# Mutating a minibinder against a phage head closure protein

A phenylalanine sits on a short loop between two strands of a phage head closure protein from Lactobacillales. In the starting design, a 94-residue minibinder gathered hydrophobic side chains around that ring, while its single strand paired with target strands elsewhere in the site.

Target sequence, possibly one domain of the protein: DFRNKAEFGTYESMPNKFTGVSVPKFVSKFTLHYKPHTRTLNQQYLAISAGESESGIIVIRHNPKVVEGLAVRLNGTVYNVDKISP

Starting binder: NKEEEEEEDEDELEVRVKLTPRAAYISILDYLNDSKITDSKEAERYLKRFKRALKLMEKQGKKREARYFQRILKRMEKAIKKLKEEEEEEAKSQ

Here is the predicted structure of the unmutated complex.
Amino acid sequence: DFRNKAEFGTYESMPNKFTGVSVPKFVSKFTLHYKPHTRTLNQQYLAISAGESESGIIVIRHNPKVVEGLAVRLNGTVYNVDKISP
Amino acid sequence: NKEEEEEEDEDELEVRVKLTPRAAYISILDYLNDSKITDSKEAERYLKRFKRALKLMEKQGKKREARYFQRILKRMEKAIKKLKEEEEEEAKSQ
Repeated sequence: DFRNKAEFGTYESMPNKFTGVSVPKFVSKFTLHYKPHTRTLNQQYLAISAGESESGIIVIRHNPKVVEGLAVRLNGTVYNVDKISP
Repeated sequence: NKEEEEEEDEDELEVRVKLTPRAAYISILDYLNDSKITDSKEAERYLKRFKRALKLMEKQGKKREARYFQRILKRMEKAIKKLKEEEEEEAKSQ
């Protein structure tokens, strides 16, 4: 059911030691659990190879903190929250 | 909370998530920053993926974002060059 962790957060400008400049970094603000929708996220390699954005749907319990525009980390990959449907 | 189990479907939300080019390269920068990269060959693999993303952005006409991305790429190249120099110096000492 709701067994998978979703870390919701924002991008904040932080120093990056590898580049020597400040760049946006994902900062987790709160964590919820989700279950995948019937039509789940595609494999990462397919999205990168095609050069197009990958989208998917997850299902969470209602939480007013989840709004469009947040970033969310799922299994180590950061996505943008694009749309929320009741 | 679980006290309303019989109506949990009404308390569910579908959240559409989207992996954008910007989010993808920020994830690469996070990985490079948070991991202990000591292998220049691994870092070069990530640099090549960055360059491919840059070409896609330019092809899509995203000039302003591509300029920002190019500046970061130059910094990555300098960091990798330093890493290679350190690896060569360490190898000569052994």

All structures and binding effects here were predicted computationally, and none is an experimental finding. A script chose the mutations, applying each set to the best design so far, called the parent sequence. Residues belong to the binder unless identified as the target's.

## Glutamate 14 to lysine, arginine 16 to glutamate, valine 17 to lysine, threonine 20 to asparagine

Glu14, Arg16 and Val17 formed backbone hydrogen bonds along the binder's strand, with Val17 resting against target Val72 and Tyr79. Thr20 grazed target Ser53 and Asn80. The calculation disfavored this variant and found no reliable binding arrangement. A lysine in Val17's hydrophobic surroundings was one plausible cause, although both charge reversals could have contributed.

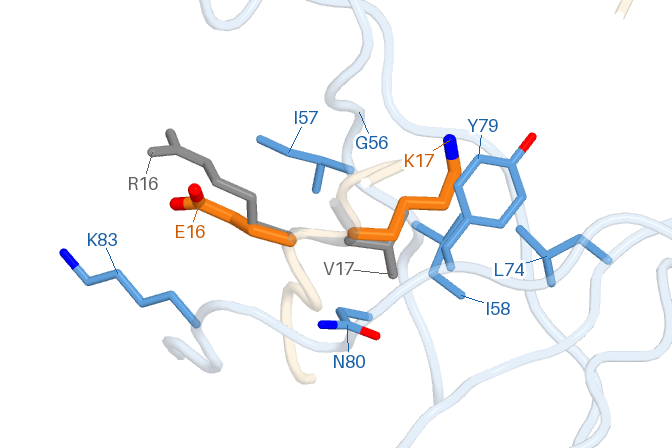
Valine 17 to lysine and arginine 16 to glutamate near target Tyr79 and Lys83, with old side chains gray, new ones orange and target residues blue. These views use one predicted model apiece and draw its polar contacts as dashes; a bond that most other predictions lack is treated as absent in the text.

## Glutamate 14 to alanine, leucine 19 to asparagine, alanine 79 to arginine, glutamine 94 to asparagine

Glu14 touched target Ile57, Leu19 met target Tyr79, and Ala79 lay against target Phe18, while Gln94 had no lasting partner. Together, the mutations were predicted to be helpful, and all four entered the parent sequence.

Ala14 kept only its backbone bond, whereas Asn19 and Arg79 retained their predecessors' contacts. These small differences did not explain the gain or single out one mutation.

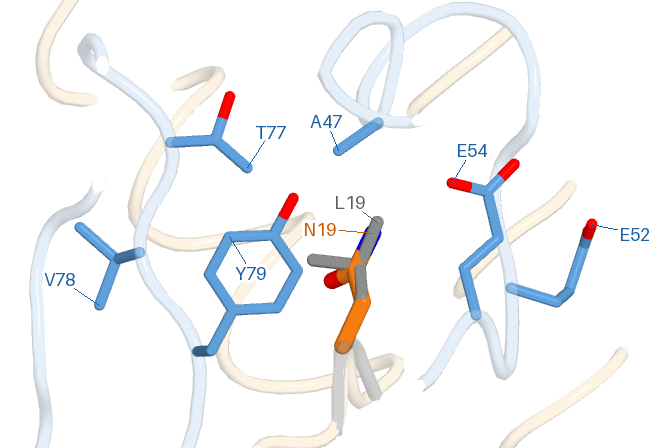
Leucine 19 to asparagine beside target Glu54 and Tyr79.

## Alanine 24 to glutamate

Ala24, in the second helix, made no consistent contact with the target. Its replacement was predicted to boost binding and was carried forward. Glu24 reached target Ile48, and Asn19 gained contacts with target Leu46 and Ile48. The longer side chain probably helped engage a target loop beyond alanine's reach.

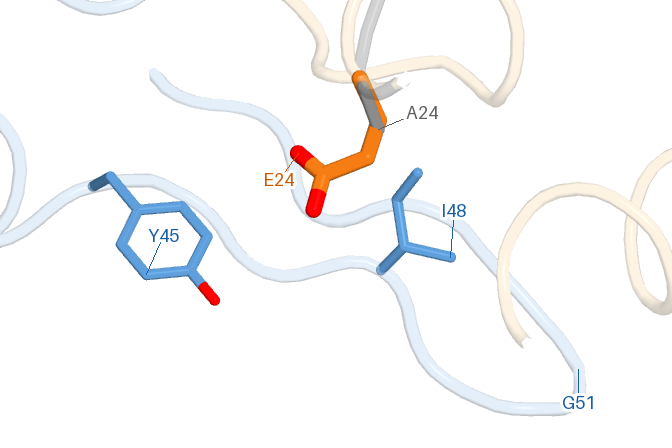
Alanine 24 to glutamate near target Tyr45, Ile48 and Gly51.

## Glutamate 7 to tryptophan, leucine 83 to tyrosine

Glu7, in the first helix, had no regular partner, while Leu83, in the fourth, leaned on target Phe18. The pair was predicted to be harmful. Trp7 only brushed the target, and both Tyr83 and Ile37 were out of steady contact with target Phe18. Tyrosine may have fitted poorly into that cluster.

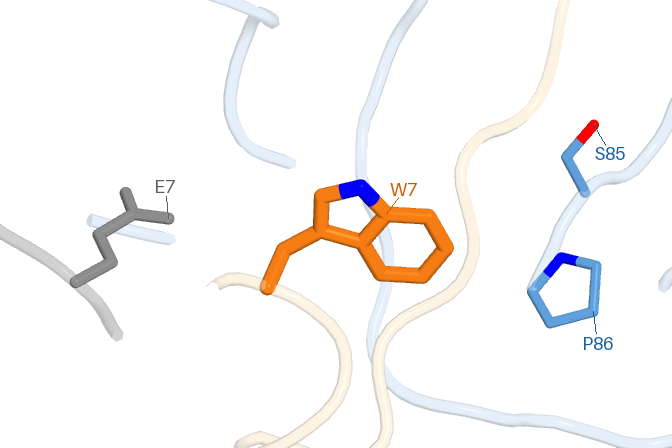
Glutamate 7 to tryptophan near target Ser85 and Pro86, with the old binder overlaid on the new pose.

## Arginine 49 to asparagine

From the third helix, Arg49 made glancing contact with target Tyr45. This mutation was predicted to diminish binding. Asn49 found no stable partner, and Asn19 lost target Leu46 and Ile48, suggesting that the long arginine had helped hold that loop against the binder.

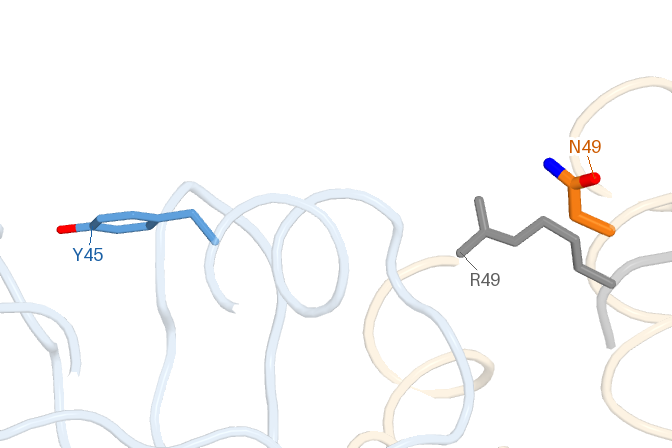
Arginine 49 to asparagine beside target Tyr45.

## Isoleucine 26 to leucine, aspartate 30 to arginine, asparagine 33 to glutamine, methionine 76 to asparagine

Ile26 contacted target Tyr11, Pro24 and Lys25, and Asp30 formed a salt bridge with that lysine. Asn33 bonded to the backbone of target Lys17, and Met76 touched target Phe18.

The calculation strongly disfavored the combination, yielding no dependable complex. Charge repulsion at position 30 and lost hydrophobic packing at 76 were both reasonable suspects.

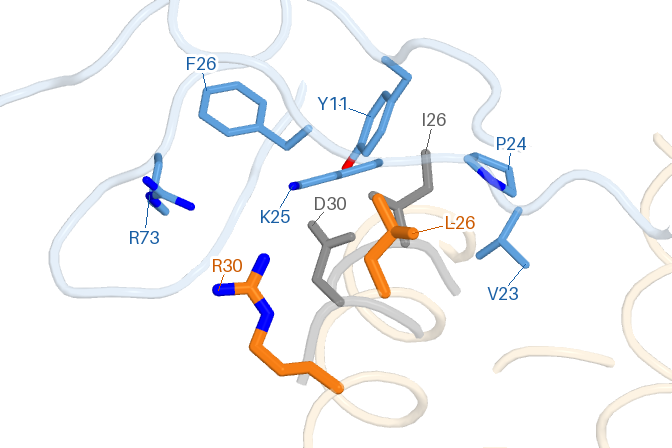
Isoleucine 26 to leucine and aspartate 30 to arginine near target Tyr11, Pro24 and Lys25.

## Valine 17 to phenylalanine, asparagine 33 to serine, aspartate 34 to glutamine, tyrosine 68 to valine

Val17 sat against target Val72 and Tyr79. Asn33 bonded to target Lys17, Asp34 paired with target Lys25, and Tyr68 touched target Pro24. These mutations were predicted to be very harmful.

Phe17 spread to target Leu74 and Ile58, but Val15 lost its hold on the latter, and the hydrogen bond at 33 and salt bridge at 34 disappeared. Crowding, the missing polar contacts or both could have been responsible.

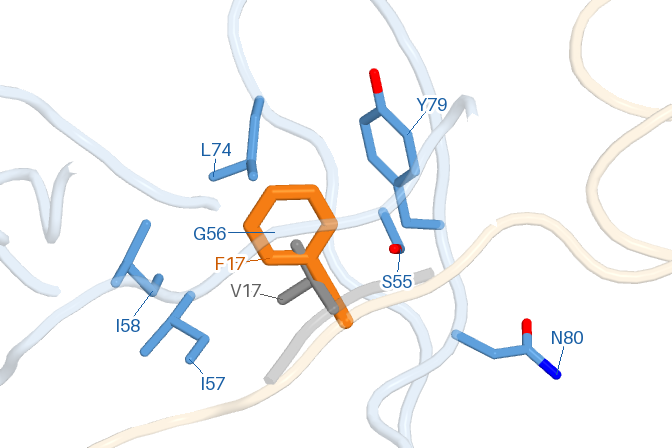
Valine 17 to phenylalanine among target Ile58, Leu74 and Tyr79.

## Methionine 76 to arginine

Met76 belonged to the hydrophobic cluster around target Phe18. Arginine here was predicted to diminish binding sharply. It made no sustained target contact, the binder shifted, and Asn19 lost hydrogen bonds. The ring probably needed a nonpolar neighbor here, consistent with the earlier variant containing Asn76.

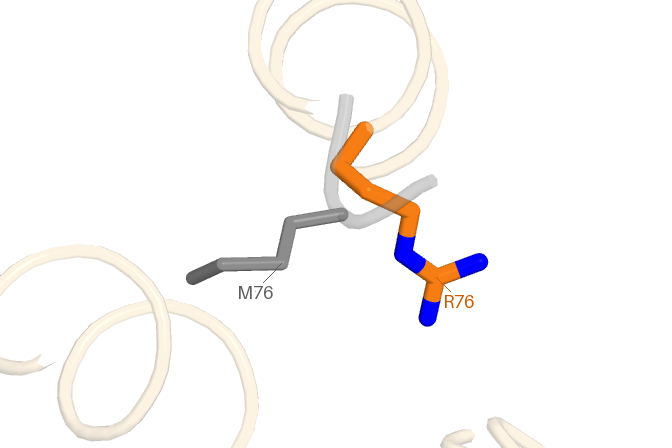
Methionine 76 to arginine, with the old binder overlaid on the new pose and no target residue close enough to draw.

## Asparagine 19 to glycine, leucine 29 to valine

Asn19, just past the strand, hydrogen-bonded to target Leu46, Ser53 and Glu54, while Leu29 rested on target Val23. The variant was heavily disfavored by the calculation, which could not place it with confidence. Glycine removed a side chain and may have loosened the loop, while valine tends to suit helices less well than leucine.

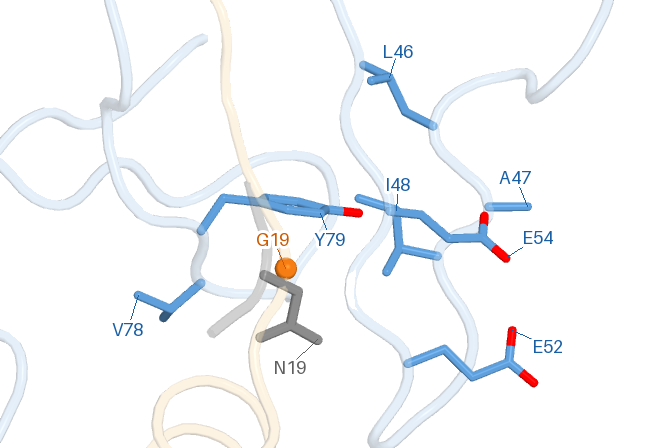
Asparagine 19 to glycine near target Leu46, Ile48 and Tyr79.

## Valine 17 to serine

Val17 combined a backbone bond to target Gly56 with packing against target Val72 and Tyr79. Serine was predicted to be highly harmful. It added a hydrogen bond to target Gly56 but lost target Val72, and neighboring strand residues shed contacts. The extra bond apparently could not repay the lost hydrophobic packing.

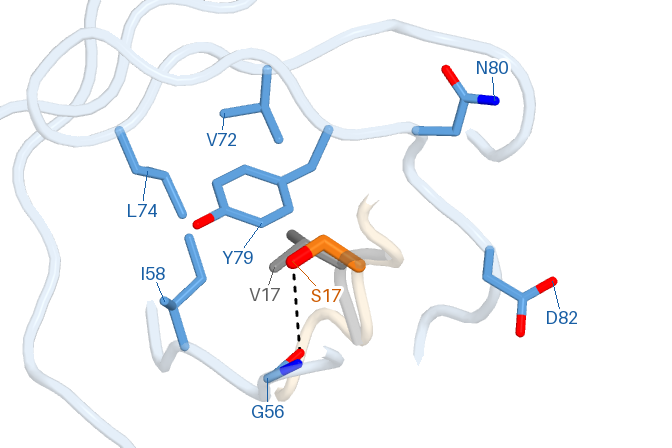
Valine 17 to serine among target Gly56, Val72 and Tyr79.

## Arginine 75 to asparagine, arginine 79 to leucine

In the fourth helix, Arg75 lay across target Thr19 and Val21, while Arg79 touched target Phe18 and bonded to the backbone of target Lys17. Replacing both was predicted to diminish binding greatly.

Asn75 kept only target Thr19, and Leu79 met the ring without making the hydrogen bond. Arginine's combination of reach and a polar tip likely suited this loop.

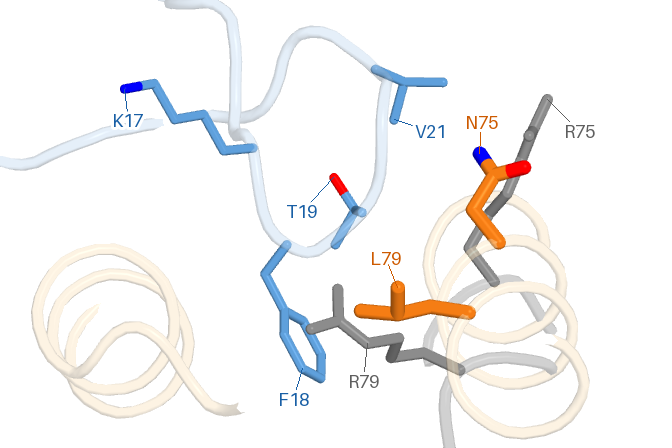
Arginine 75 to asparagine and arginine 79 to leucine beside target Lys17, Phe18, Thr19 and Val21.

## Glutamate 7 to alanine

Glu7 had no persistent contact with the target. The mutation was predicted to be harmless but brought no gain, so the parent sequence stayed. Ala7 was equally unengaged, and Ile37 slipped off target Phe18 at no apparent cost. That hinted that Tyr83 had been the problem in the earlier pair.

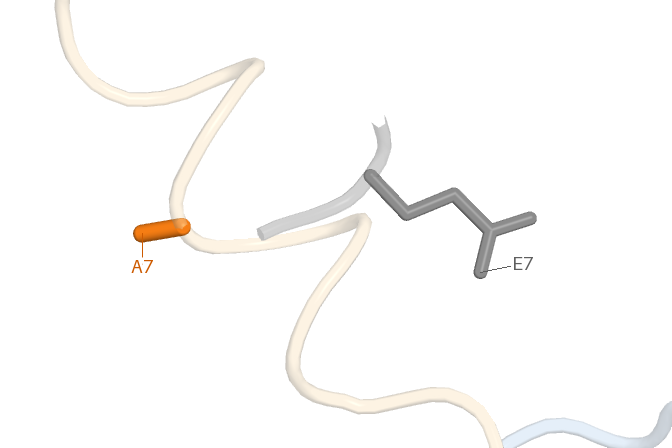
Glutamate 7 to alanine, with the old binder overlaid on the new pose and no target residue within drawing range.

## Isoleucine 26 to valine, isoleucine 37 to valine

Ile26 faced target Tyr11, Pro24 and Lys25 from the second helix, and Ile37 reached target Phe18 from a loop. The calculation favored trimming a carbon from each, and this variant became the parent sequence.

Val26 kept its partners and added target Phe26, while Val37 only skimmed target Phe18. Ala23 also gained target Val78, and Ala43 met target Phe18. The helix may have settled closer, though neither mutation was tested alone.

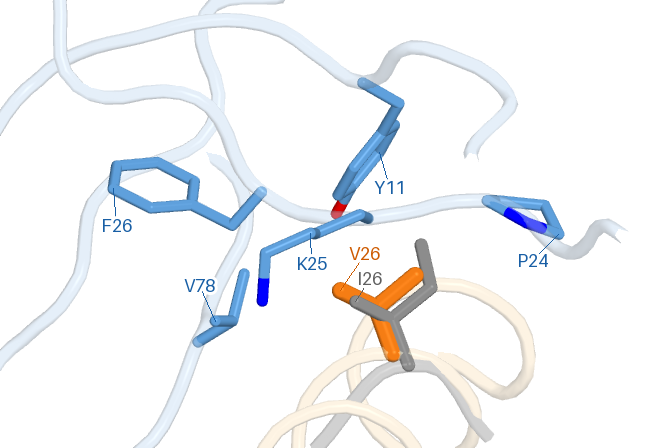
Isoleucine 26 to valine among target Tyr11, Pro24, Lys25 and Phe26.

## Arginine 16 to glutamate, alanine 43 to tyrosine

Arg16 formed a salt bridge with target Asp82, and Ala43 touched target Phe18. This variant was predicted to diminish binding substantially. Glu16 preserved the backbone bonds but put a negative charge beside target Asp82, while Tyr43 still met the ring. Repulsion was the likelier explanation, although tyrosine's bulk could not be excluded.

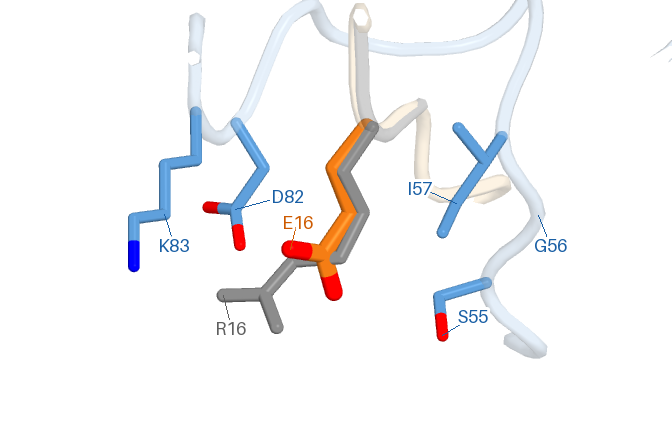
Arginine 16 to glutamate beside target Asp82 and Lys83.

## Glutamate 3 to proline, leucine 56 to methionine

Glu3 lacked a steady partner, whereas Leu56, in the third helix, nestled against target Ile48, Gly51 and Glu52. The calculation disfavored the pair. Neither new residue held a target contact. Branched leucine may have fitted the loop better than flexible methionine, though proline could also have disturbed the first helix.

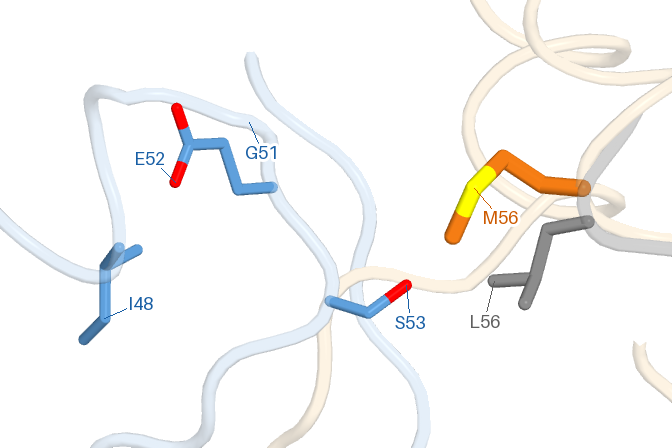
Leucine 56 to methionine near target Ile48, Gly51 and Glu52.

## Leucine 13 to glutamate, asparagine 19 to leucine, serine 27 to threonine, arginine 75 to histidine

Leu13 lay against target His62, Ile84 and Pro86, and Asn19 bonded to the target loop containing Leu46. Ser27 bonded to target Val78, while Arg75 covered target Thr19 and Val21. The set was predicted to be severely harmful.

The binder moved. Leu19 took over Val17's site, Val15 assumed Leu13's backbone bond to target Ile60, and Glu13 was left with a backbone bond to target His62. The strand appeared to have slid by two residues, perhaps to keep hydrophobic side chains buried.

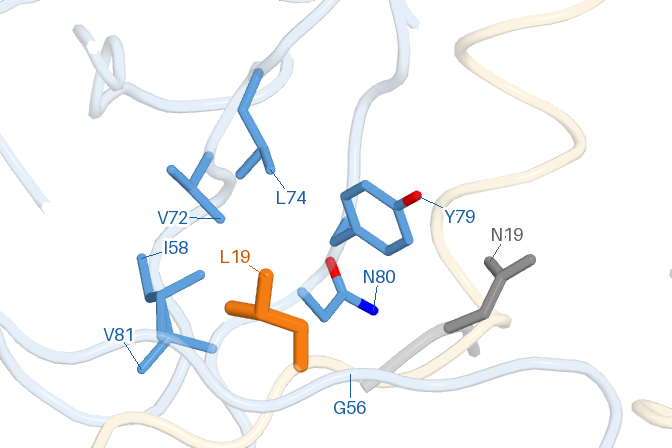
Asparagine 19 to leucine near target Ile58, Val72 and Leu74, with the old binder overlaid on the new pose.

## Arginine 22 to isoleucine

Arg22, early in the second helix, rested on target Tyr11. The calculation was indifferent to this mutation, and it was not retained. Ile22 touched the same ring, suggesting that the contact did not depend on charge.

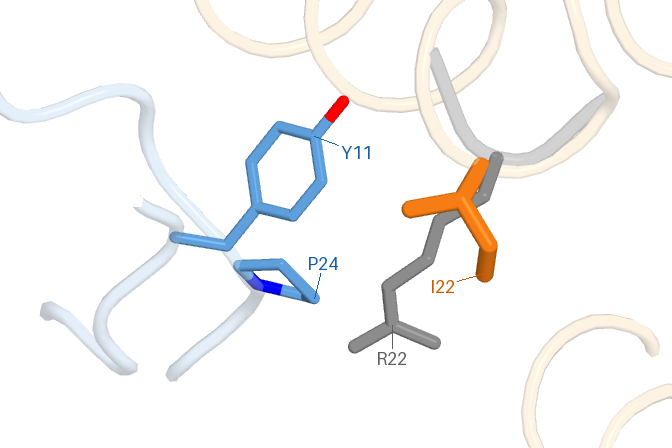
Arginine 22 to isoleucine near target Tyr11 and Pro24.

## Arginine 79 to tyrosine

Arg79 lay along target Phe18 and hydrogen-bonded to the target backbone at Lys17 and Phe18. Tyrosine was strongly disfavored by the calculation. The ring contact survived, but both bonds vanished, as did Asp34's salt bridge to target Lys25. As in the variant with Leu79, packing alone seemed a poor substitute for arginine's grip on the backbone.

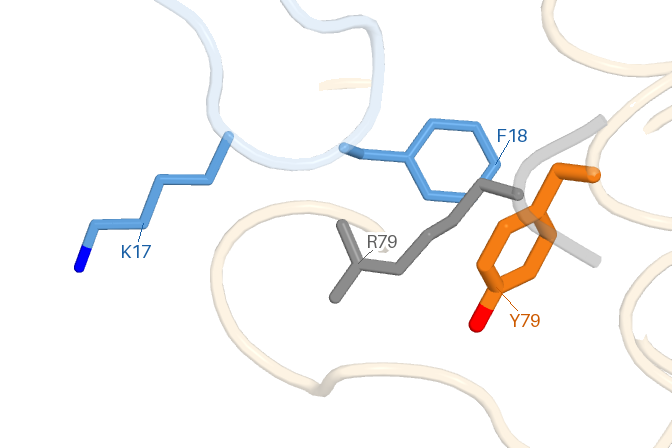
Arginine 79 to tyrosine beside target Lys17 and Phe18.

## Valine 17 to isoleucine

In this parent sequence, Val17 contacted target Gly56, Ile58 and Val72. Isoleucine was predicted to be harmless, with no clear benefit, and valine stayed. Ile17 kept the backbone bond and traded target Ile58 for target Leu74 and Tyr79. The pocket seemed to tolerate an extra carbon on a branched, nonpolar side chain.

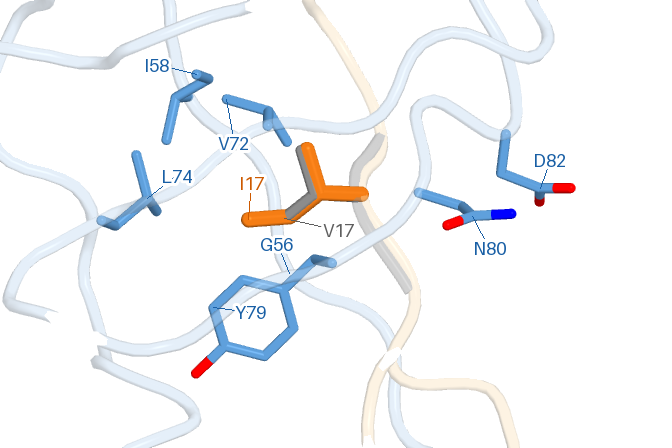
Valine 17 to isoleucine among target Val72, Leu74 and Tyr79.

## The resulting design

The best design was the variant that introduced Val26 and Val37, having inherited Ala14, Asn19, Glu24, Arg79 and Asn94. The calculation favored it by a wide margin over the start and modelled its interface confidently.

Final binder: NKEEEEEEDEDELAVRVKNTPRAEYVSILDYLNDSKVTDSKEAERYLKRFKRALKLMEKQGKKREARYFQRILKRMEKRIKKLKEEEEEEAKSN

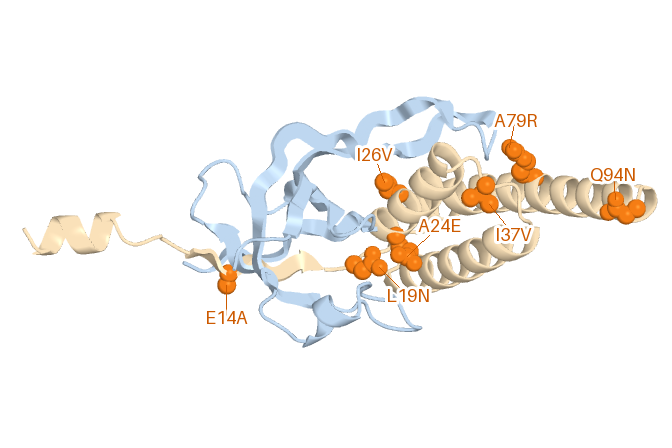
The final complex, with the target pale blue, the binder pale orange and side chains that differ from the start as orange spheres.

## What this target wants from a binder

The predictions favored a binder strand held by backbone hydrogen bonds on both sides, with hydrophobic residues at 13, 15 and 17. Valine or isoleucine suited position 17, and arginine at 16 complemented target Asp82. Around target Phe18, they favored nonpolar Met76 and Leu83, together with an arginine at 79 that could both cover the ring and bond to the backbone.

Between those anchors, Asn19, Glu24, Arg49 and Leu56 engaged the target loop from Tyr45 to Glu54. A compact valine at 26 fitted beside target Pro24, and Asp30 and Asp34 paired with target Lys25. Positions 7 and 22 showed some freedom.

The clearest things to avoid, according to single-mutation predictions, were serine at 17, arginine at 76, tyrosine at 79 and, less severely, asparagine at 49. Combined variants argued more tentatively against placing like charges near target Asp82 or Lys25, and against disrupting the strand's pattern of hydrophobic and polar residues.